# Tuning a nanobody against a glyoxalase-family protein

The target is a glyoxalase/fosfomycin resistance/dioxygenase domain-containing protein from Pseudomonadota: MDQILAIRPFVPAKDFDASKRFYRALGFTLTHEDESIAILKLGSFSFILQNFYAKEFAENCMIQLLVRDVDSWWQKTKPGELVEQFSVNAPREPALQSWGMKVGFIFDPSGVLWHVAEVPF

The starting binder is a nanobody (VHH): QVQLVEYGGGSVQAGGYLRLSCVASGSISGINAYGWYRQAPGKERELVASILRSGKTVYADSVKGRFTISRDNAKNTVYLQMNSLKPEDTAVYYCAASSPHGPDPDYWGQGTQVTVSS

Predicted starting complex, target first:
Amino acid sequence: MDQILAIRPFVPAKDFDASKRFYRALGFTLTHEDESIAILKLGSFSFILQNFYAKEFAENCMIQLLVRDVDSWWQKTKPGELVEQFSVNAPREPALQSWGMKVGFIFDPSGVLWHVAEVPF
Amino acid sequence: QVQLVEYGGGSVQAGGYLRLSCVASGSISGINAYGWYRQAPGKERELVASILRSGKTVYADSVKGRFTISRDNAKNTVYLQMNSLKPEDTAVYYCAASSPHGPDPDYWGQGTQVTVSS
Repeated sequence: MDQILAIRPFVPAKDFDASKRFYRALGFTLTHEDESIAILKLGSFSFILQNFYAKEFAENCMIQLLVRDVDSWWQKTKPGELVEQFSVNAPREPALQSWGMKVGFIFDPSGVLWHVAEVPF
Repeated sequence: QVQLVEYGGGSVQAGGYLRLSCVASGSISGINAYGWYRQAPGKERELVASILRSGKTVYADSVKGRFTISRDNAKNTVYLQMNSLKPEDTAVYYCAASSPHGPDPDYWGQGTQVTVSS
């Protein structure tokens, strides 16, 4: 337990530079990069953006961002404003989902799907 | 490919009841959840109730205690028992099926009208 410092998923990028800009606009901080990867951090959480793309991987890659109040987060972040700038699929506003969570959906430039989900507490 | 067909819509007076049925056919072994959605004129489509493969059920707050979702696996049929109906329940009701956790259900029925008069 105390030997484990982090878990970092690898997330694909069709256009590596565009994806870096997208995640920075979404509020992530770029903490390390080279030609192959970038480490993107939000608070104490991070993932590895990789300069690698396969359609089946990207379009089946899903990440859950668990938040305390999804409506509040959505109003502050305004993910709909990224659509035209990054040519991403339109986000879906937070709503009750069939599995019982309230979730908003955000697509990145590579088709990676983010579930911005409200904690069930 | 999955086909969903709704039955049981109609007109009732407030306080009445209706039972909707949704018959599923095709490649249904991969379906994780069935749900009932509704859309009133000028409103967005909303989840009413869902039932997962595990048997877990989910209800919108507006229908809790009045509506019950259930399934009959032998008939590949999902039911929505709607009791204590209110004029606010007037909508087109759609059956839907989802295989992965995506932003939208993968399959939709044609819809059935439910009208509740005061």

The site is a target loop carrying S98 and W99, together with the strands around it. The nanobody's CDR2 meets this loop through S50 and L52, while its V58 and framework residue L47 rest against target L96. From CDR3, H101 contacts target W99 and H115, P103 lies against target F105, and D104 forms a salt bridge with target R92.

Residues are numbered sequentially along each chain, not by an antibody scheme. Every structure and binding outcome here is computed rather than measured. Each design mutates the best one so far, called the baseline.

## 1. S50Y and L52Y

With tyrosines at both CDR2 positions, the design is predicted to bind far worse. In the baseline, binder S50 sits against target S98 and hydrogen-bonds to its backbone, while binder L52 leans on target W99. The mutant has no reliable pose. Two rings may crowd the loop, though their effects can't be separated.

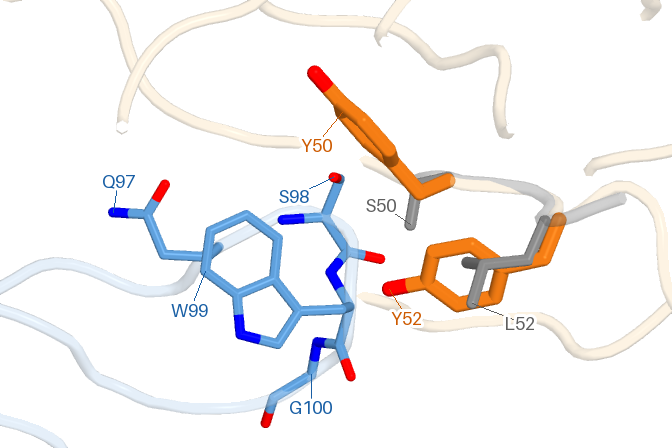
S50Y and L52Y laid onto the baseline pose, with old side chains in gray, new ones in orange, and target Q97 to G100 in blue. Only one of the repeated predictions is pictured each time, with dashes for its possible hydrogen bonds; the text counts only contacts that most of the models share.

## 2. S50H

S50H alone comes out far behind in the prediction. Histidine can form hydrogen bonds, but its ring probably can't fit where serine's small hydroxyl meets the backbone of target S98. No dependable complex emerges to confirm this.

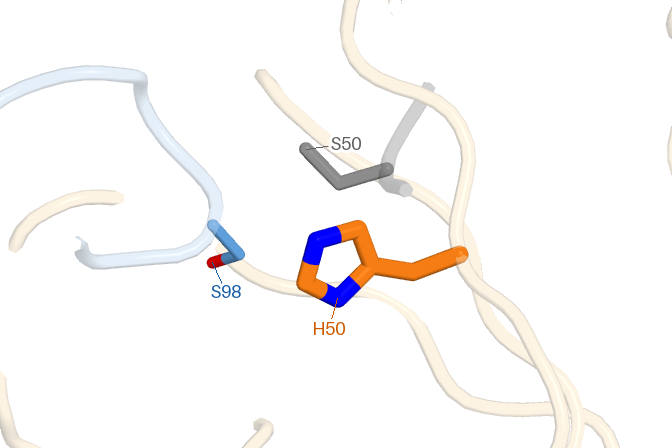
S50H beside target S98.

## 3. K56R

Swapping CDR2's K56 for arginine leaves predicted binding about the same. The lysine only grazes target W99, whereas arginine hydrogen-bonds to that residue's backbone. The extra bond brings no clear benefit, so the baseline stays.

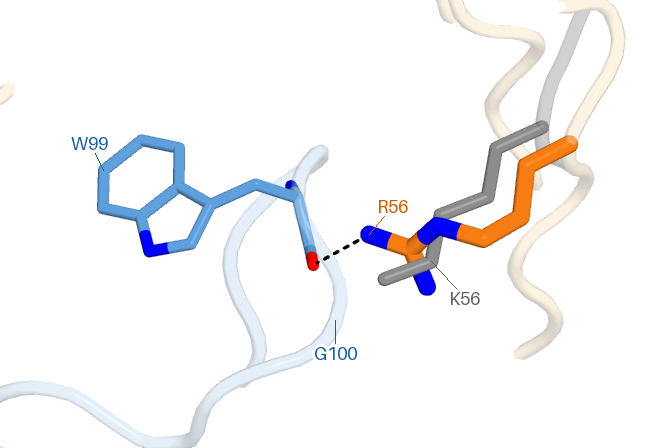
K56R with target W99 and G100.

## 4. S50T

The S50T design is predicted to bind far worse, and its placement on the target is uncertain. Threonine keeps the hydroxyl and adds just a methyl group, which suggests that the space against target S98 is too tight even for a small branch.

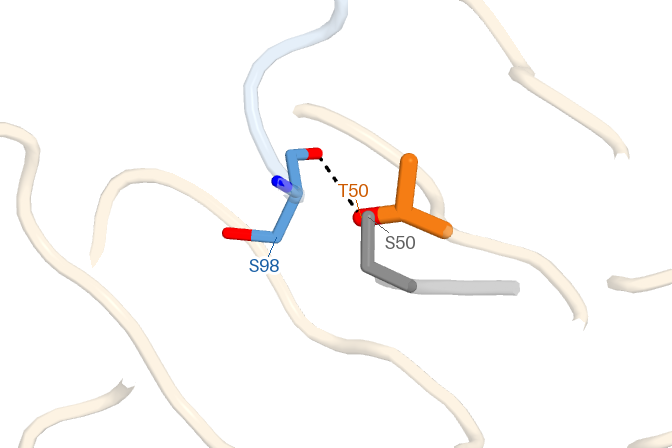
S50T next to target S98.

## 5. S50T and P103T

Pairing S50T with P103T also lands far behind the baseline in the prediction, without a trustworthy pose. The second mutation removes the proline ring that rests on target F105. Since S50T is so damaging alone, this says little about binder position 103.

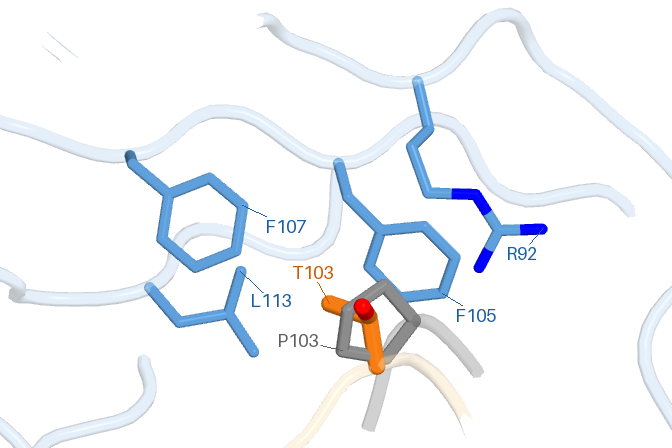
P103T among target R92, F105, F107 and L113.

## 6. L52R

L52R is predicted to bind much worse. Leucine offers target W99 a compact, nonpolar surface, and a long, charged arginine may be hard to accommodate there. The mutant can't be placed with confidence, so its contacts are unknown.

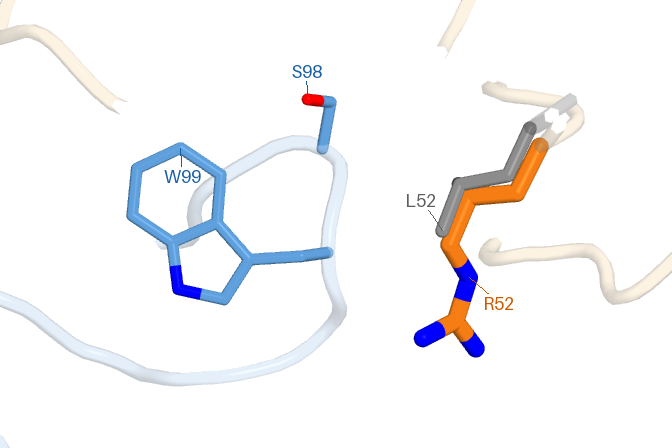
L52R near target S98 and W99.

## 7. N32F and S98D

N32F in CDR1 and S98D in CDR3 together come out ahead in the prediction, and both enter the baseline. Neither original residue holds a steady contact with the target. Now binder F32 presses against target W99, and binder D98 hydrogen-bonds to target S98. An aromatic partner suits tryptophan and a carboxylate suits serine, so either could be helping.

CDR3's other contacts shift too. Its P100 meets target W99 and its P103 adds target R92 and F107, while its H101 lets go of target W99 and H115.

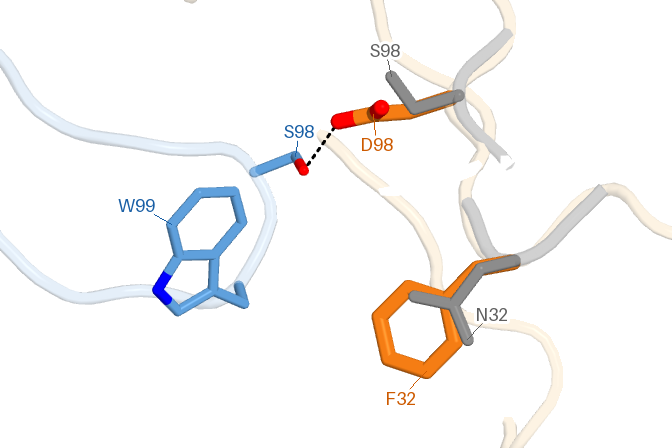
Binder mutations N32F and S98D with target S98 and W99.

## 8. D98Y and G102A

Combining D98Y with G102A gives a design predicted to bind far worse, with no reliable pose. Tyrosine replaces the carboxylate that bonds to target S98, and alanine replaces a flexible glycine that just brushes target L113. Losing the bond is a plausible cause, but neither mutation is tested alone.

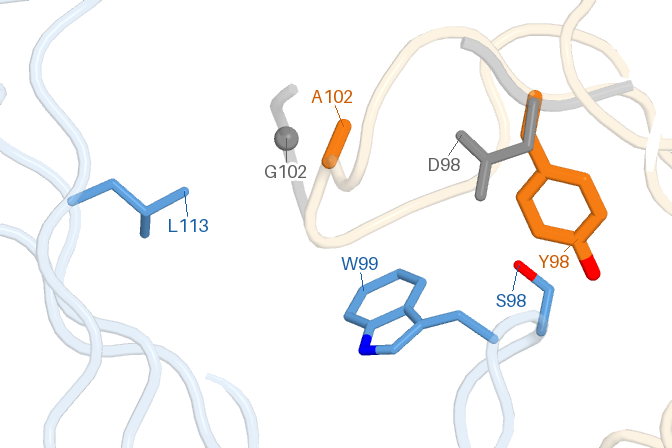
D98Y and G102A with target S98, W99 and L113.

## 9. S50N and V58W

S50N with V58W falls far behind in the prediction, and no convincing complex forms. In the baseline, binder V58 fits against target L96 and G100, on either side of the loop that binder S50 holds. Both replacements are larger, so crowding at either position could explain the result.

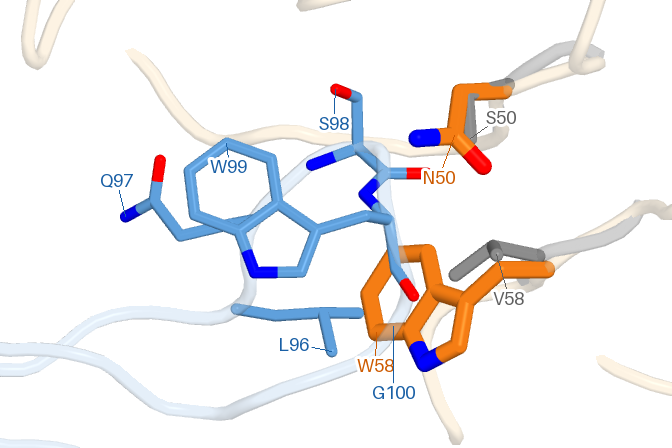
S50N and V58W laid onto the baseline pose, beside target L96 to G100.

## 10. G102R

G102R is predicted to bind better and joins the baseline. Where glycine only skims target L113, arginine hydrogen-bonds to target N60 and the backbone of target E59. Its length and hydrogen-bond donors seem to bring a new patch within reach.

Next door, binder H101 regains its contacts with target W99 and H115, while binder P100 leaves W99. Position 102 evidently needn't be glycine, which casts more suspicion on D98Y in design 8.

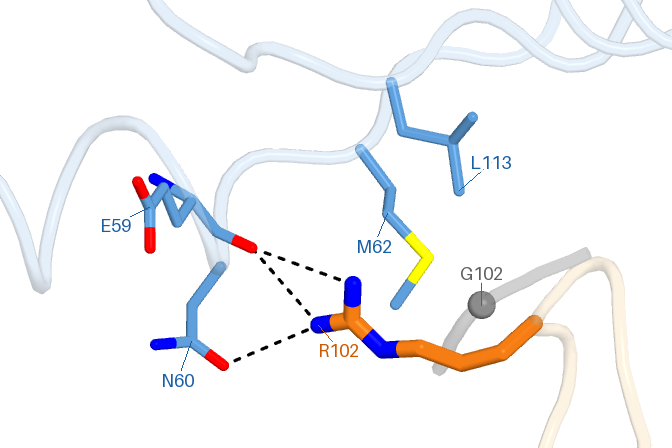
G102R with target E59, N60, M62 and L113.

## 11. V58A

Trimming V58 to alanine puts the design far behind in the prediction. Valine's contact with target L96 disappears, leaving only a faint touch on target G100. The two lost methyl groups apparently supply important nonpolar packing.

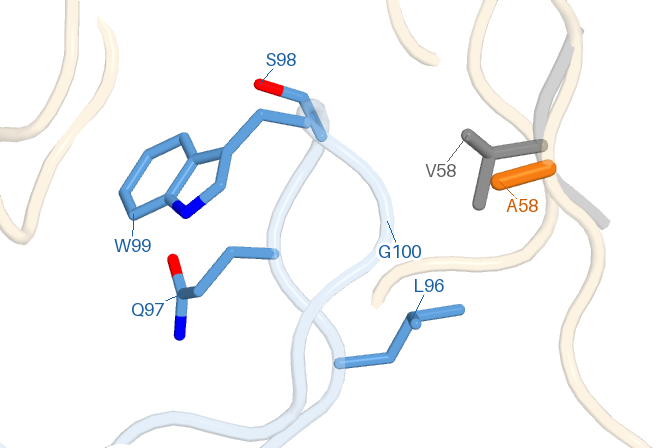
V58A alongside target L96 to G100.

## 12. L52S

L52S is predicted to bind worse. In the current baseline, binder L52 only brushes target S98 and W99, and serine keeps no steady contact at all. Even light nonpolar cover for this loop may be worth having.

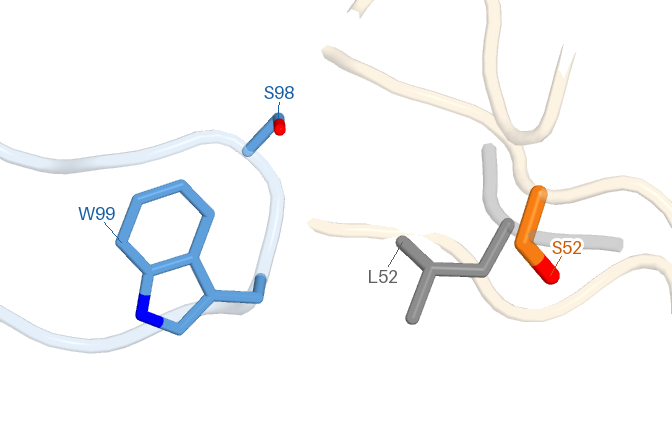
L52S beside target S98 and W99.

## 13. L52I and Y59F

Together, L52I and Y59F come out behind in the prediction. Isoleucine still grazes target S98 but no longer W99, while phenylalanine, like the tyrosine before it, scarcely reaches target L96. Elsewhere, binder P103 loses its contact with target R92. Leucine's particular shape may matter, but the cost can't be assigned to one mutation.

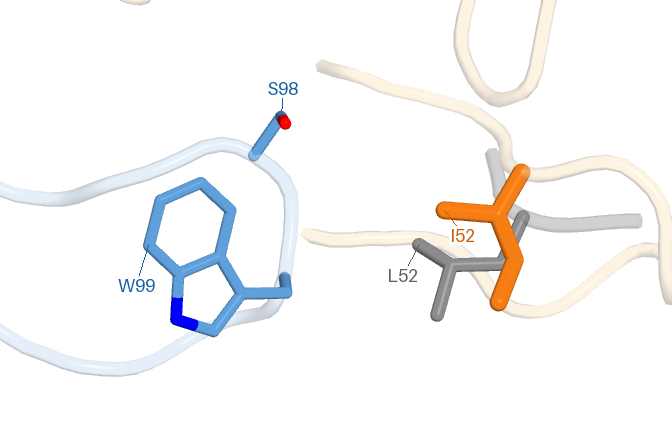
L52I with target S98 and W99.

## 14. S50V and H101E

The design carrying S50V and H101E is predicted to bind far worse and has no dependable pose. Valine removes the hydroxyl facing target S98 and adds a branch like threonine's. Glutamate puts a charge in place of the histidine ring lying against target W99. Given the earlier results at binder position 50, S50V could be enough to explain the drop.

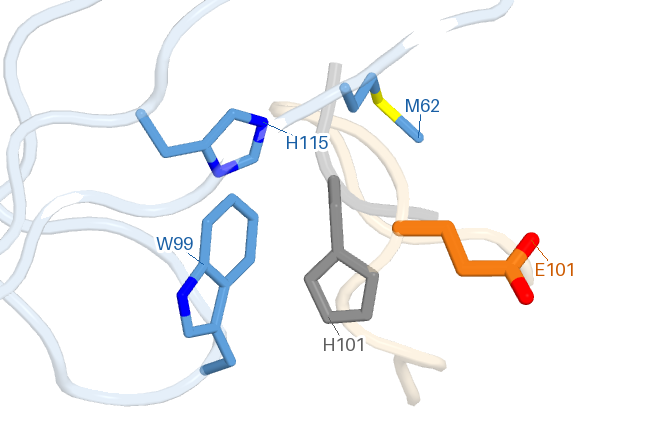
H101E among target M62, W99 and H115.

## 15. V58K

V58K comes out far behind in the prediction, with its position on the target unresolved. A flexible, charged lysine is probably a poor match for target L96 and G100. Taken with the alanine and tryptophan designs, this points to a need for a medium-sized nonpolar side chain.

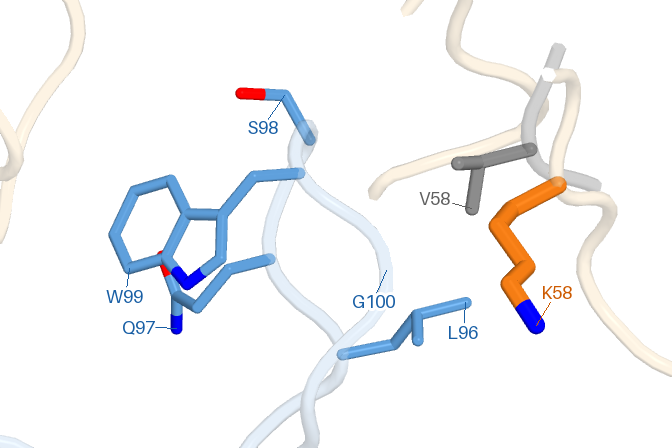
V58K near target L96 to G100.

## 16. K56R and P100T

K56R combined with P100T is predicted to bind better, and both are carried forward. Arginine again turns a glancing contact with target W99 into a hydrogen bond to its backbone. Threonine lightly touches target M62, where proline has no steady contact, and binder R102 loses its bond to target N60.

K56R makes little difference in design 3, but the baseline has changed since then. The gain could come from arginine in its new setting, from freeing CDR3 of a rigid proline, or from both.

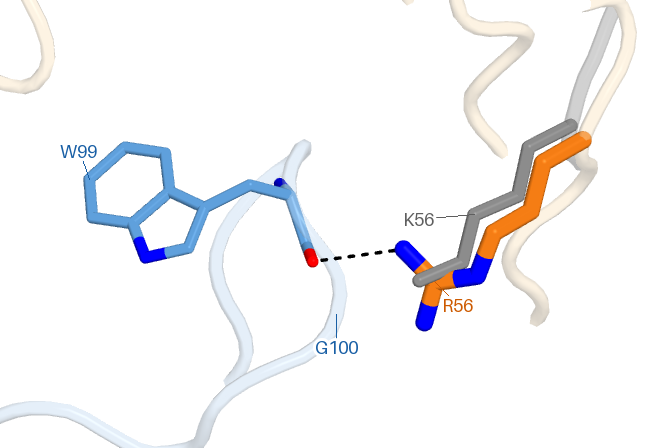
K56R beside target W99 and G100.

## 17. Y59Q and P103Y

Y59Q plus P103Y comes out behind in the prediction. Binder position 59 still only skims target L96, and tyrosine at 103 meets target R92, F105 and F107 just as proline does. The contacts don't explain the loss.

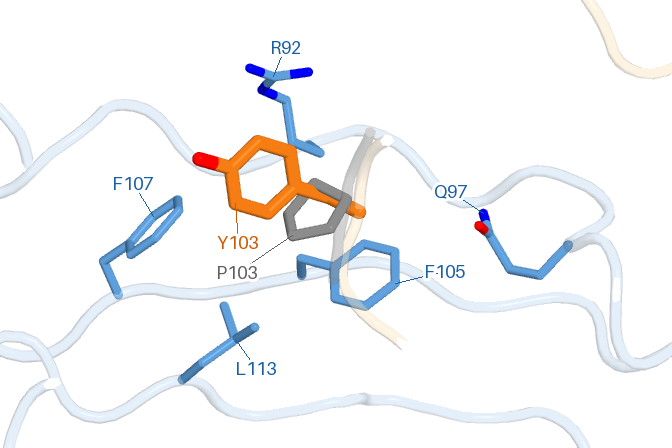
P103Y with target R92, Q97, F105, F107 and L113.

## 18. Y59R and T100N

Y59R with T100N comes out roughly level in the prediction, so the baseline stands. Before and after, binder position 59 grazes target L96 and binder position 100 grazes target M62. Such marginal contact may be why the pair is tolerated.

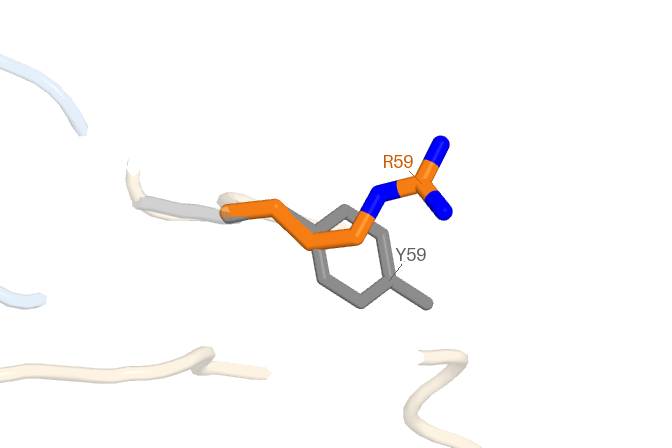
Y59R, with no target residue close enough to be drawn.

## The final design

The best overall is design 16, which carries N32F, K56R, S98D, P100T and G102R. It is predicted to bind far better than the starting nanobody, and its interface is modelled with confidence.

Its sequence is: QVQLVEYGGGSVQAGGYLRLSCVASGSISGIFAYGWYRQAPGKERELVASILRSGRTVYADSVKGRFTISRDNAKNTVYLQMNSLKPEDTAVYYCAADSTHRPDPDYWGQGTQVTVSS

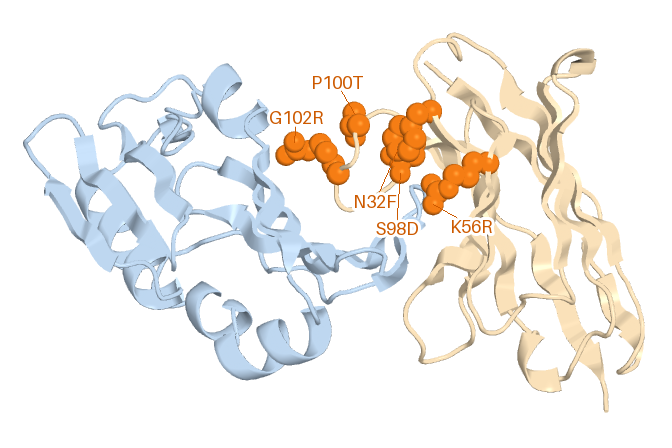
The final complex, with the target in pale blue, the binder in pale orange, and side chains that differ from the start as orange spheres.

## What this target wants

The predictions favor a close fit around the target's S98 and W99. Target S98 takes hydrogen bonds from a small serine at binder position 50 and an aspartate at 98. Target W99 takes ring contacts from the binder's F32 and H101, plus a backbone bond from its R56, though these residues' separate contributions are unresolved. Nearby, the binder does best with compact nonpolar side chains: leucine at 52, and valine at 58 against target L96 and G100.

In CDR3, the predictions favor a long hydrogen-bond donor at 102, where arginine reaches the backbone of target E59 and lies along target L113. They also support keeping the proline at 103 against target R92, F105 and F107. Binder L47 against target L96 and Q97, and binder D104 paired with target R92, complete the interface, although neither is ever mutated. Binder positions 59 and 100 appear to allow some variety.

Above all, the predictions argue against enlarging binder S50, even by a methyl group. They also disfavor shrinking L52 or V58, or putting a long, positively charged side chain at either position.